Redesigning an antibody Fv against a plant RNA-binding domain

The starting design is an antibody Fv modelled against the DRBM domain of double-stranded RNA-binding protein 1 from Arabidopsis thaliana.

Target: LCKNLLQEYAQKMNYAIPLYQCQKVETLGRVTQFTCTVEIGGIKYTGAATRTKKDAEISAGRTALLAIQS

Starting design: VH: EVQLVQSGAEVKKPGSSVKVSCKASGGTFSYHPISWVRQAPGQGLEWMGGIMPFFGSLNYAQKFQGRVTITADESTSTAYMELSSLRSEDTAVYYCARKDHEPGISSISWGQGTLVTVSS VL: NFMLTQPHSVSESPGKTVTISCTRSSGSIGSNDVYWYQQRPGSAPTTVIYRNNKRPSGVPDRFSGSIDSSSNSASLTISGLKTEDEADYYCQSIDDSLESTVFGGGTKLTVL

Co-folded model of the target and the binder:
């Protein structure tokens, strides 16, 4: 849902489609997590660390949406 | 460059309402969030809420939920903040602020402020 | 939800450097961008730092912003202090859980 809204926003602003890039984050201990960054209009938004890439993408999208609308 | 021009100062009685306007010049009104922030005399900045027409988003600070109404008129590029059931504690300067996210354009523009005085 | 805590006041002499802290009480300071505003007496705020460490056009490069994840704080640093820098300074971020904007309590900078 956030992805669809962000894509619509980018289209209306004549930006490139939102670009998601995820990275594995190795914390001390045994928990592997992911963070994703979404780039919209030349600005990068990074979501919270999560246990899956999918959730990391959702988190990045939500962070971007909240930053843009606030 | 974006300029935000607010309506003039107001003097109100307790129990009444005030509606402050914020007209944006330049830019694309619907694609930018407008926030309302107040500042009581000698105090810090206090966020009241914000609106972004394109996303249909409207958020209020919990403290003001039920007393504040924020609206926007896209045809006139004007945002409004209405605060009801006024009390002396609501005496403050009320600011609108607009965030821009376009490449090469800085951050946030602030209106000049609107003094609202609530006195008996 | 979280709070942003700033020192009530700081002072320093002209030509020196001052740092104003902005500590986030819960969650990571890096989760959302931090903005800094300057407010001179009787005036509307103006933006001096956006998105953690960027300066708007017209803001001197002696203003800088940084993030320190270890202390969970943001900092505004002003070098080469001038008397015109005497103002109140506010940090601001976004609380994702409340979908709300959070301001720090503000810091009065005195240039002696």

Every structure and every change in binding here is a prediction, not a measurement. Numbering runs sequentially along each chain. Binder residues are labelled heavy or light, and all others belong to the target.

The Fv sits mainly on the target's helices. In CDR-H2, heavy Met52, Phe54 and Phe55 gather around target Tyr9 and its largely hydrophobic surroundings. CDR-H3 reaches Tyr15, Gly41, Ile68 and Ser70, while CDR-L3 lies along Arg62, Leu66, Ala67 and Ser70. Each round edits the baseline, meaning the best design so far, and is judged against it.

Round 1 introduces heavy Phe55Met and heavy His101Tyr, and what you get is a predicted decline in binding. The methionine keeps Tyr9, Leu65 and Gln69 but misses Leu5 and Ile68, suggesting that a flexible chain covers this surface less well than a ring. The new tyrosine hydrogen-bonds to the backbone of Ala67 and Ile68, while heavy Lys99 loses its bond to Ser70.

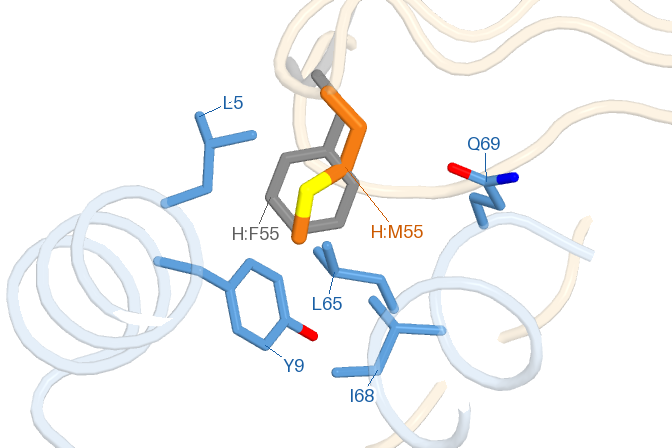
Heavy Phe55Met, with the old side chain gray, the new one orange, and target Leu5, Tyr9, Leu65, Ile68 and Gln69 blue. In every panel, a dashed line is a polar contact in that particular model; a bond that most other predictions lack is treated as absent in the text.

In round 2, the sequence containing heavy Phe55Ile and heavy Lys99Ser is predicted to bind far more loosely. The edits remove the ring spanning the helices and the long side chain that reaches the Ser70 backbone. Either loss could matter, but the modelled placement is too uncertain to show new contacts.

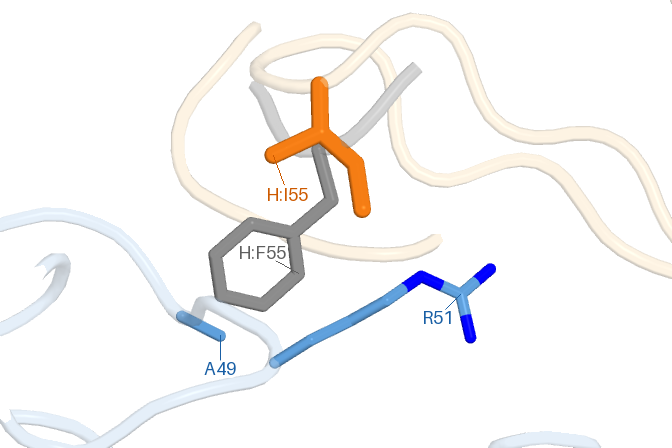
Heavy Phe55Ile, with the old binder laid onto the new pose, beside target Ala49 and Arg51.

Round 3 pairs heavy Pro33Ala with heavy Met52Phe, and the computed effect is unfavorable. Both original residues touch Gln69, with the proline also meeting Ser70 and the methionine Tyr9 and Ile68. No reliable arrangement emerges for their replacements, so the cause stays open.

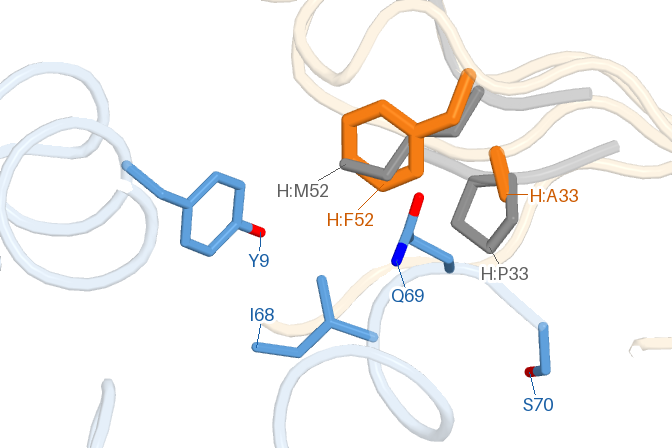
Heavy Met52Phe and heavy Pro33Ala near target Tyr9, Ile68, Gln69 and Ser70.

Introduce heavy Met52Phe with light Ile94His in round 4, and predicted binding declines. The phenylalanine keeps the methionine's partners, but the histidine retains only Ser70, giving up the isoleucine's contact with Ala67. Heavy Pro33 also comes away from Gln69 and Ser70. A poorer fit around this helix end may outweigh gains elsewhere.

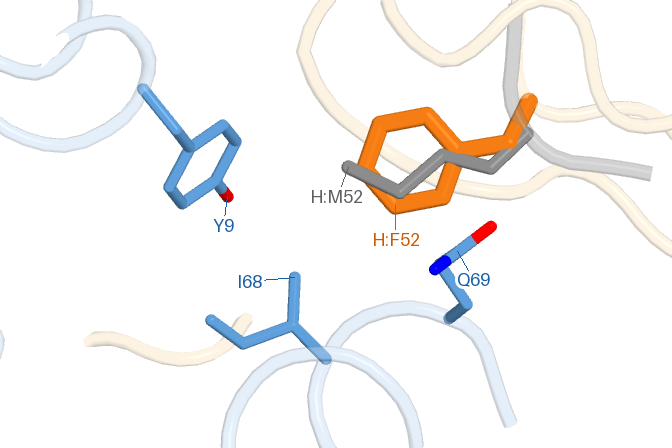
Heavy Met52Phe beside target Tyr9, Ile68 and Gln69.

The round 5 sequence, containing heavy Pro33Ala and light Glu99Pro, is expected to bind about as tightly as the baseline. The alanine still meets Gln69 and Ser70. Light Pro99 keeps Leu66 but cannot form the glutamate's salt bridge to Arg62. Either that bridge contributes little, or new hydrogen bonds to Gln69 and Tyr15 compensate.

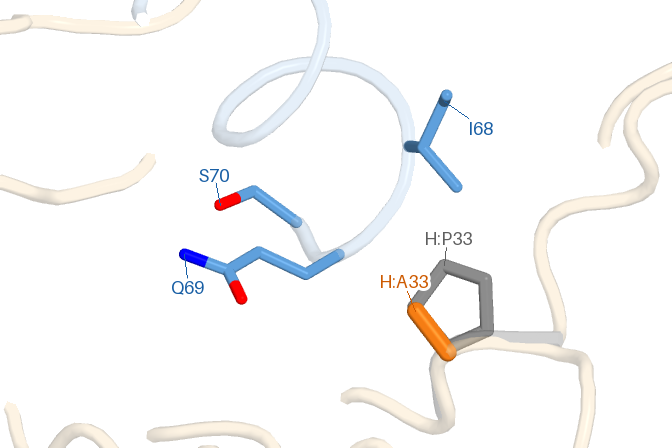
Heavy Pro33Ala beside target Ile68, Gln69 and Ser70.

For round 6, heavy Met52Phe with light Glu99Ala, the predicted effect is unfavorable. Alanine removes the charge that pairs with Arg62, while a rigid ring replaces the methionine against Tyr9, Ile68 and Gln69. The resulting structure is too doubtful to assign blame.

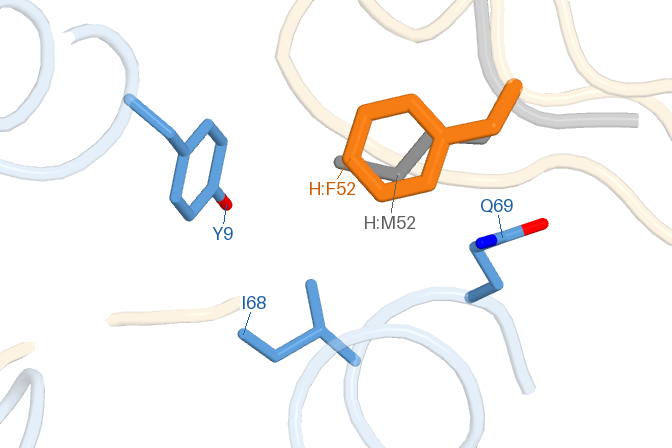
Heavy Met52Phe with target Tyr9, Ile68 and Gln69.

Round 7 brings in heavy Phe54Met and light Asp96Gly, giving a steep decline in predicted binding. The original ring rests against Glu8, Tyr9 and Lys12, and the aspartate touches Leu66 and makes a backbone hydrogen bond to Arg62. Lost aromatic surface and a floppier loop are plausible costs, though there is no trustworthy structure to check.

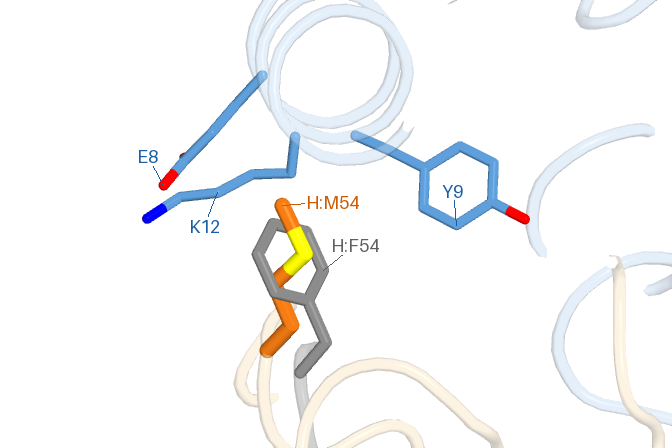
Heavy Phe54Met beside target Glu8, Tyr9 and Lys12.

With heavy Asn59Lys and heavy Glu102Leu, the round 8 sequence binds with roughly unchanged tightness in the prediction. Both positions are peripheral: the lysine finds no lasting partner, and the leucine, like the glutamate, only grazes the target. Heavy Gly104 gains a backbone bond to Gly41, perhaps offsetting the contacts heavy Phe55 loses with Ile68 and Gln69.

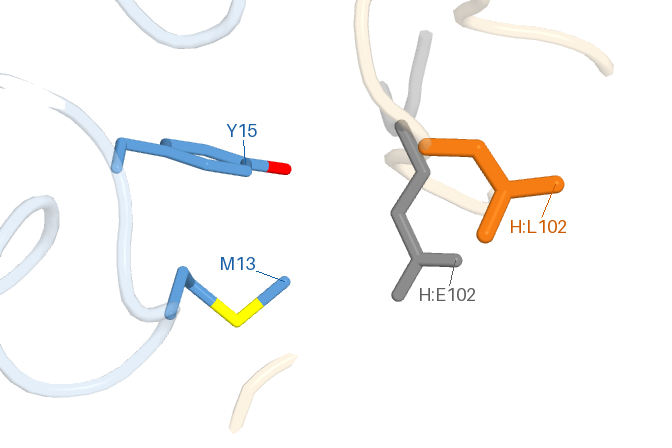
Heavy Glu102Leu near target Met13 and Tyr15.

Round 9 combines heavy Phe55Val and heavy His101Val, with a strongly unfavorable computed effect. Two rings that touch Ile68 become short, branched side chains, and the binder's position becomes uncertain. Valine is hydrophobic, but it probably lacks the reach needed here.

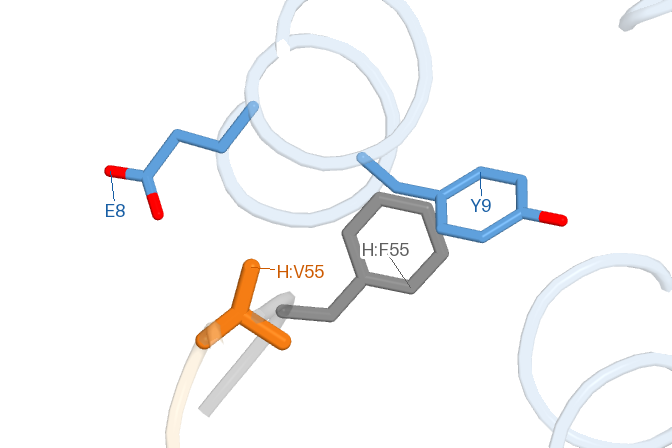
Heavy Phe55Val, with the old binder laid onto the new pose, beside target Glu8 and Tyr9.

Introduce heavy Phe55Trp and light Thr101Lys in round 10, and you get an improvement in predicted binding. Tryptophan keeps all the phenylalanine's partners, adds Leu6 and hydrogen-bonds to the Leu5 backbone. Its larger ring system offers both more surface and an NH donor. The lysine reaches Ser70, which the threonine only brushes, and bonds to its backbone. Heavy Met52, meanwhile, loses Ile68. Either edit could drive the gain, and both enter the baseline.

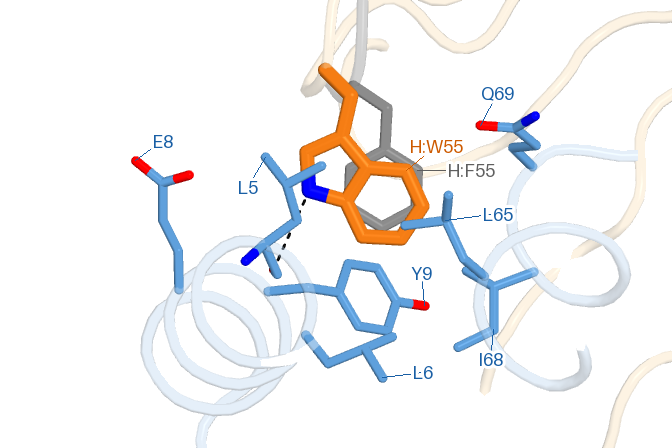
Heavy Phe55Trp among target Leu5, Leu6, Tyr9, Leu65, Ile68 and Gln69.

In round 11, the sequence containing heavy Trp55Phe and light Arg51Asp is predicted to bind much more loosely. Returning to phenylalanine gives up Leu6 and the Leu5 hydrogen bond, and the short aspartate loses the arginine's contact with Ile43. Separate parts of the interface are affected, so the cost may be shared.

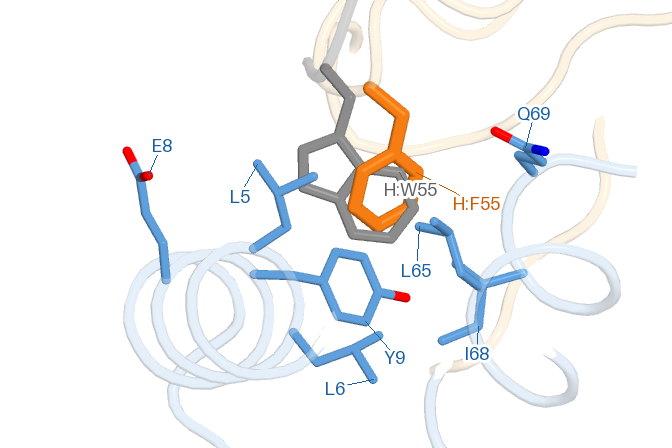
Heavy Trp55Phe among target Leu5, Leu6, Tyr9, Leu65, Ile68 and Gln69.

Round 12 pairs heavy Met52Phe with heavy Glu102Gly, and the computed effect is favorable. The phenylalanine holds Tyr9 and Gln69 and recovers Ile68. The glycine only skims Tyr15 and Gly41, though it may let CDR-H3 settle differently. Notice that heavy Met52Phe appears in three earlier losing pairs, made when the methionine already reached Ile68. The ring may help only beside heavy Trp55, or its companion edits may decide the outcomes. Both edits are carried forward.

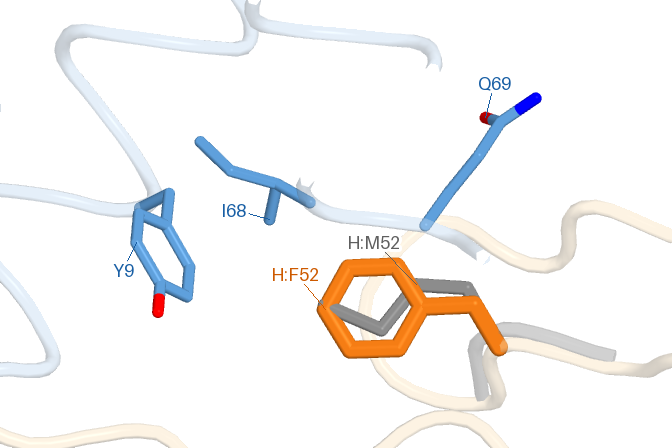
Heavy Met52Phe next to target Tyr9, Ile68 and Gln69.

Make the edits heavy Tyr31Asp and heavy Phe52Tyr in round 13, and there is no real shift in predicted binding. The aspartate turns a packing contact with Lys12 into a salt bridge and keeps Met13. Heavy Tyr52 retains Ile68 and Gln69 but loses Tyr9, so gain and loss may cancel.

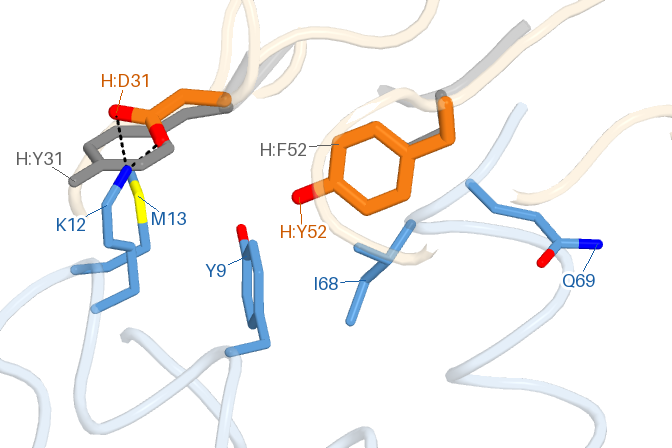
Heavy Phe52Tyr and heavy Tyr31Asp with target Tyr9, Lys12, Met13, Ile68 and Gln69.

The round 14 sequence, containing heavy Trp55Phe and light Asp96Arg, is expected to bind far more loosely. Leu6 and the Leu5 hydrogen bond go again. The new arginine loses the backbone bond to Arg62 and hardly reaches Leu66, possibly because like charges repel. The whole binder shifts, taking heavy Pro33 off Gln69 and Ser70, and heavy Phe52 off Tyr9.

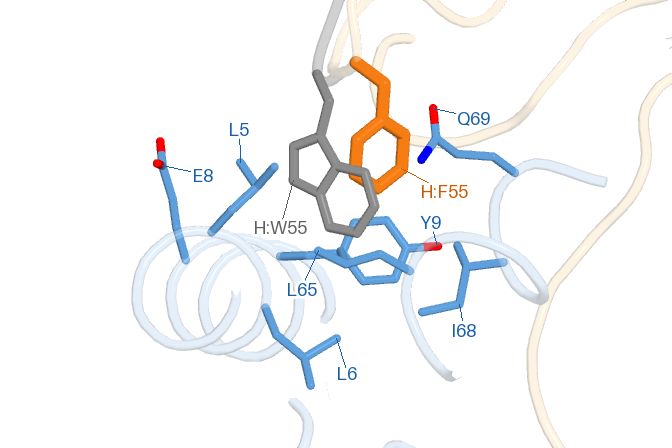
Heavy Trp55Phe with target Leu5, Leu6, Tyr9, Leu65, Ile68 and Gln69.

For round 15, heavy Tyr31Met with heavy Ser35His, the predicted effect is about neutral. The methionine adds Tyr9 to the existing Lys12 and Met13 contacts, and the histidine bonds to the backbone of Ser70, which the serine scarcely reaches. However, heavy His101 lets go of Tyr9 and Ile68, which may erase the benefit.

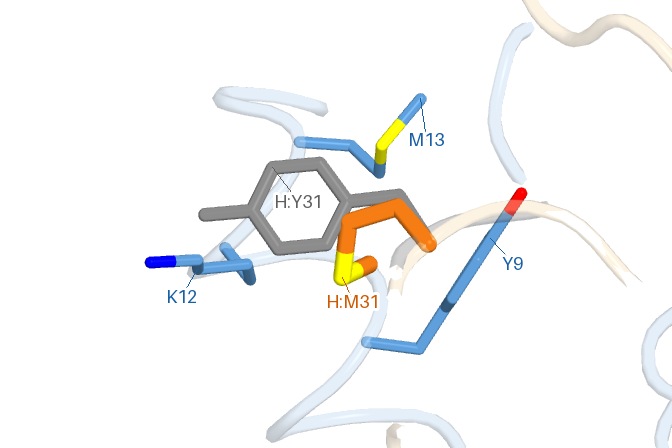
Heavy Tyr31Met beside target Tyr9, Lys12 and Met13.

Round 16 introduces heavy Ile105Val and light Asp96Thr, leaving predicted binding essentially where it was. The valine, like the isoleucine, only brushes Ile43. The threonine preserves the Leu66 contact and the backbone bond to Arg62, and also leans against that arginine, suggesting that a negative charge is optional here. Elsewhere, heavy His101 loses Ile68.

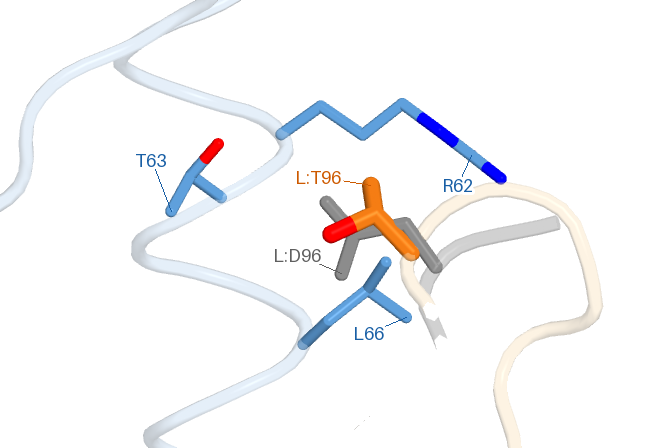
Light Asp96Thr beside target Arg62, Thr63 and Leu66.

In round 17, the sequence containing heavy Pro33Ala and heavy Ile105Lys is predicted to bind more tightly. The alanine keeps Gln69 and Ser70, and the lysine trades a faint touch on Ile43 for no stable contact, so their own contacts do not explain the gain. CDR-H3 does change partners: heavy His101 exchanges its hydrogen bond to Ile68 for bonds to Tyr15, and heavy Gly104 loses its bond to Gly41. Heavy Tyr31 also gains a backbone bond to Tyr9. The benefit may therefore be indirect, and both edits are kept.

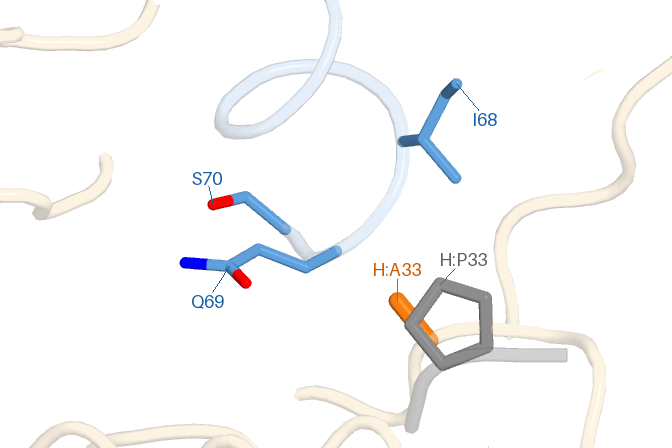
Heavy Pro33Ala with target Ile68, Gln69 and Ser70.

The best design overall is the round 17 sequence, carrying heavy Pro33Ala, Met52Phe, Phe55Trp, Glu102Gly and Ile105Lys, plus light Thr101Lys. It is predicted to bind far better than the start, and its interface is modelled with confidence.

Final design: VH: EVQLVQSGAEVKKPGSSVKVSCKASGGTFSYHAISWVRQAPGQGLEWMGGIFPFWGSLNYAQKFQGRVTITADESTSTAYMELSSLRSEDTAVYYCARKDHGPGKSSISWGQGTLVTVSS VL: NFMLTQPHSVSESPGKTVTISCTRSSGSIGSNDVYWYQQRPGSAPTTVIYRNNKRPSGVPDRFSGSIDSSSNSASLTISGLKTEDEADYYCQSIDDSLESKVFGGGTKLTVL

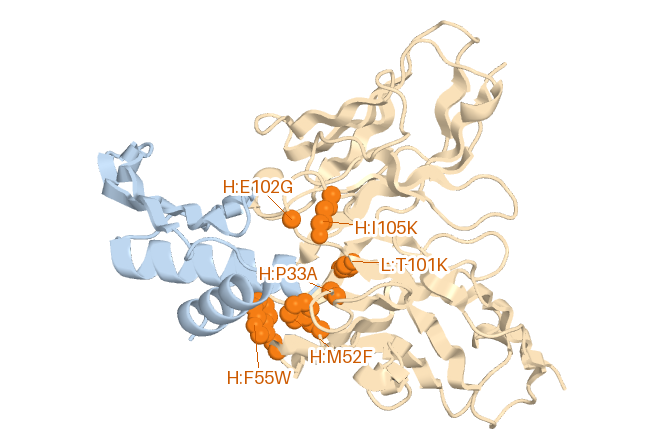
The whole final complex, with the target pale blue, the binder pale orange and side chains that differ from the start as orange spheres.

Against this target, the predictions favor broad aromatic cover of the helical surface around Tyr9 and Ile68. That means tryptophan at heavy 55, phenylalanine at heavy 54 and, in that setting, phenylalanine at heavy 52. Heavy His101 extends the cover to Ile40 and Ile43 while hydrogen-bonding to Tyr15 and Tyr45. Long donors at heavy Lys99 and light Lys101 suit the backbone around Ser70, beside a compact residue at heavy 33. Light 96 fares best with aspartate or threonine, which preserve its backbone bond to Arg62. Heavy 31, 102 and 105 tolerate varied chemistry.

The predictions disfavor designs that shrink heavy 55, remove the ring at heavy 54, put glycine or arginine at light 96, or replace light Arg51 with aspartate. Because every edit comes paired with another, these preferences are inferences, and the call for a large aromatic side chain at heavy 55 has the most consistent support.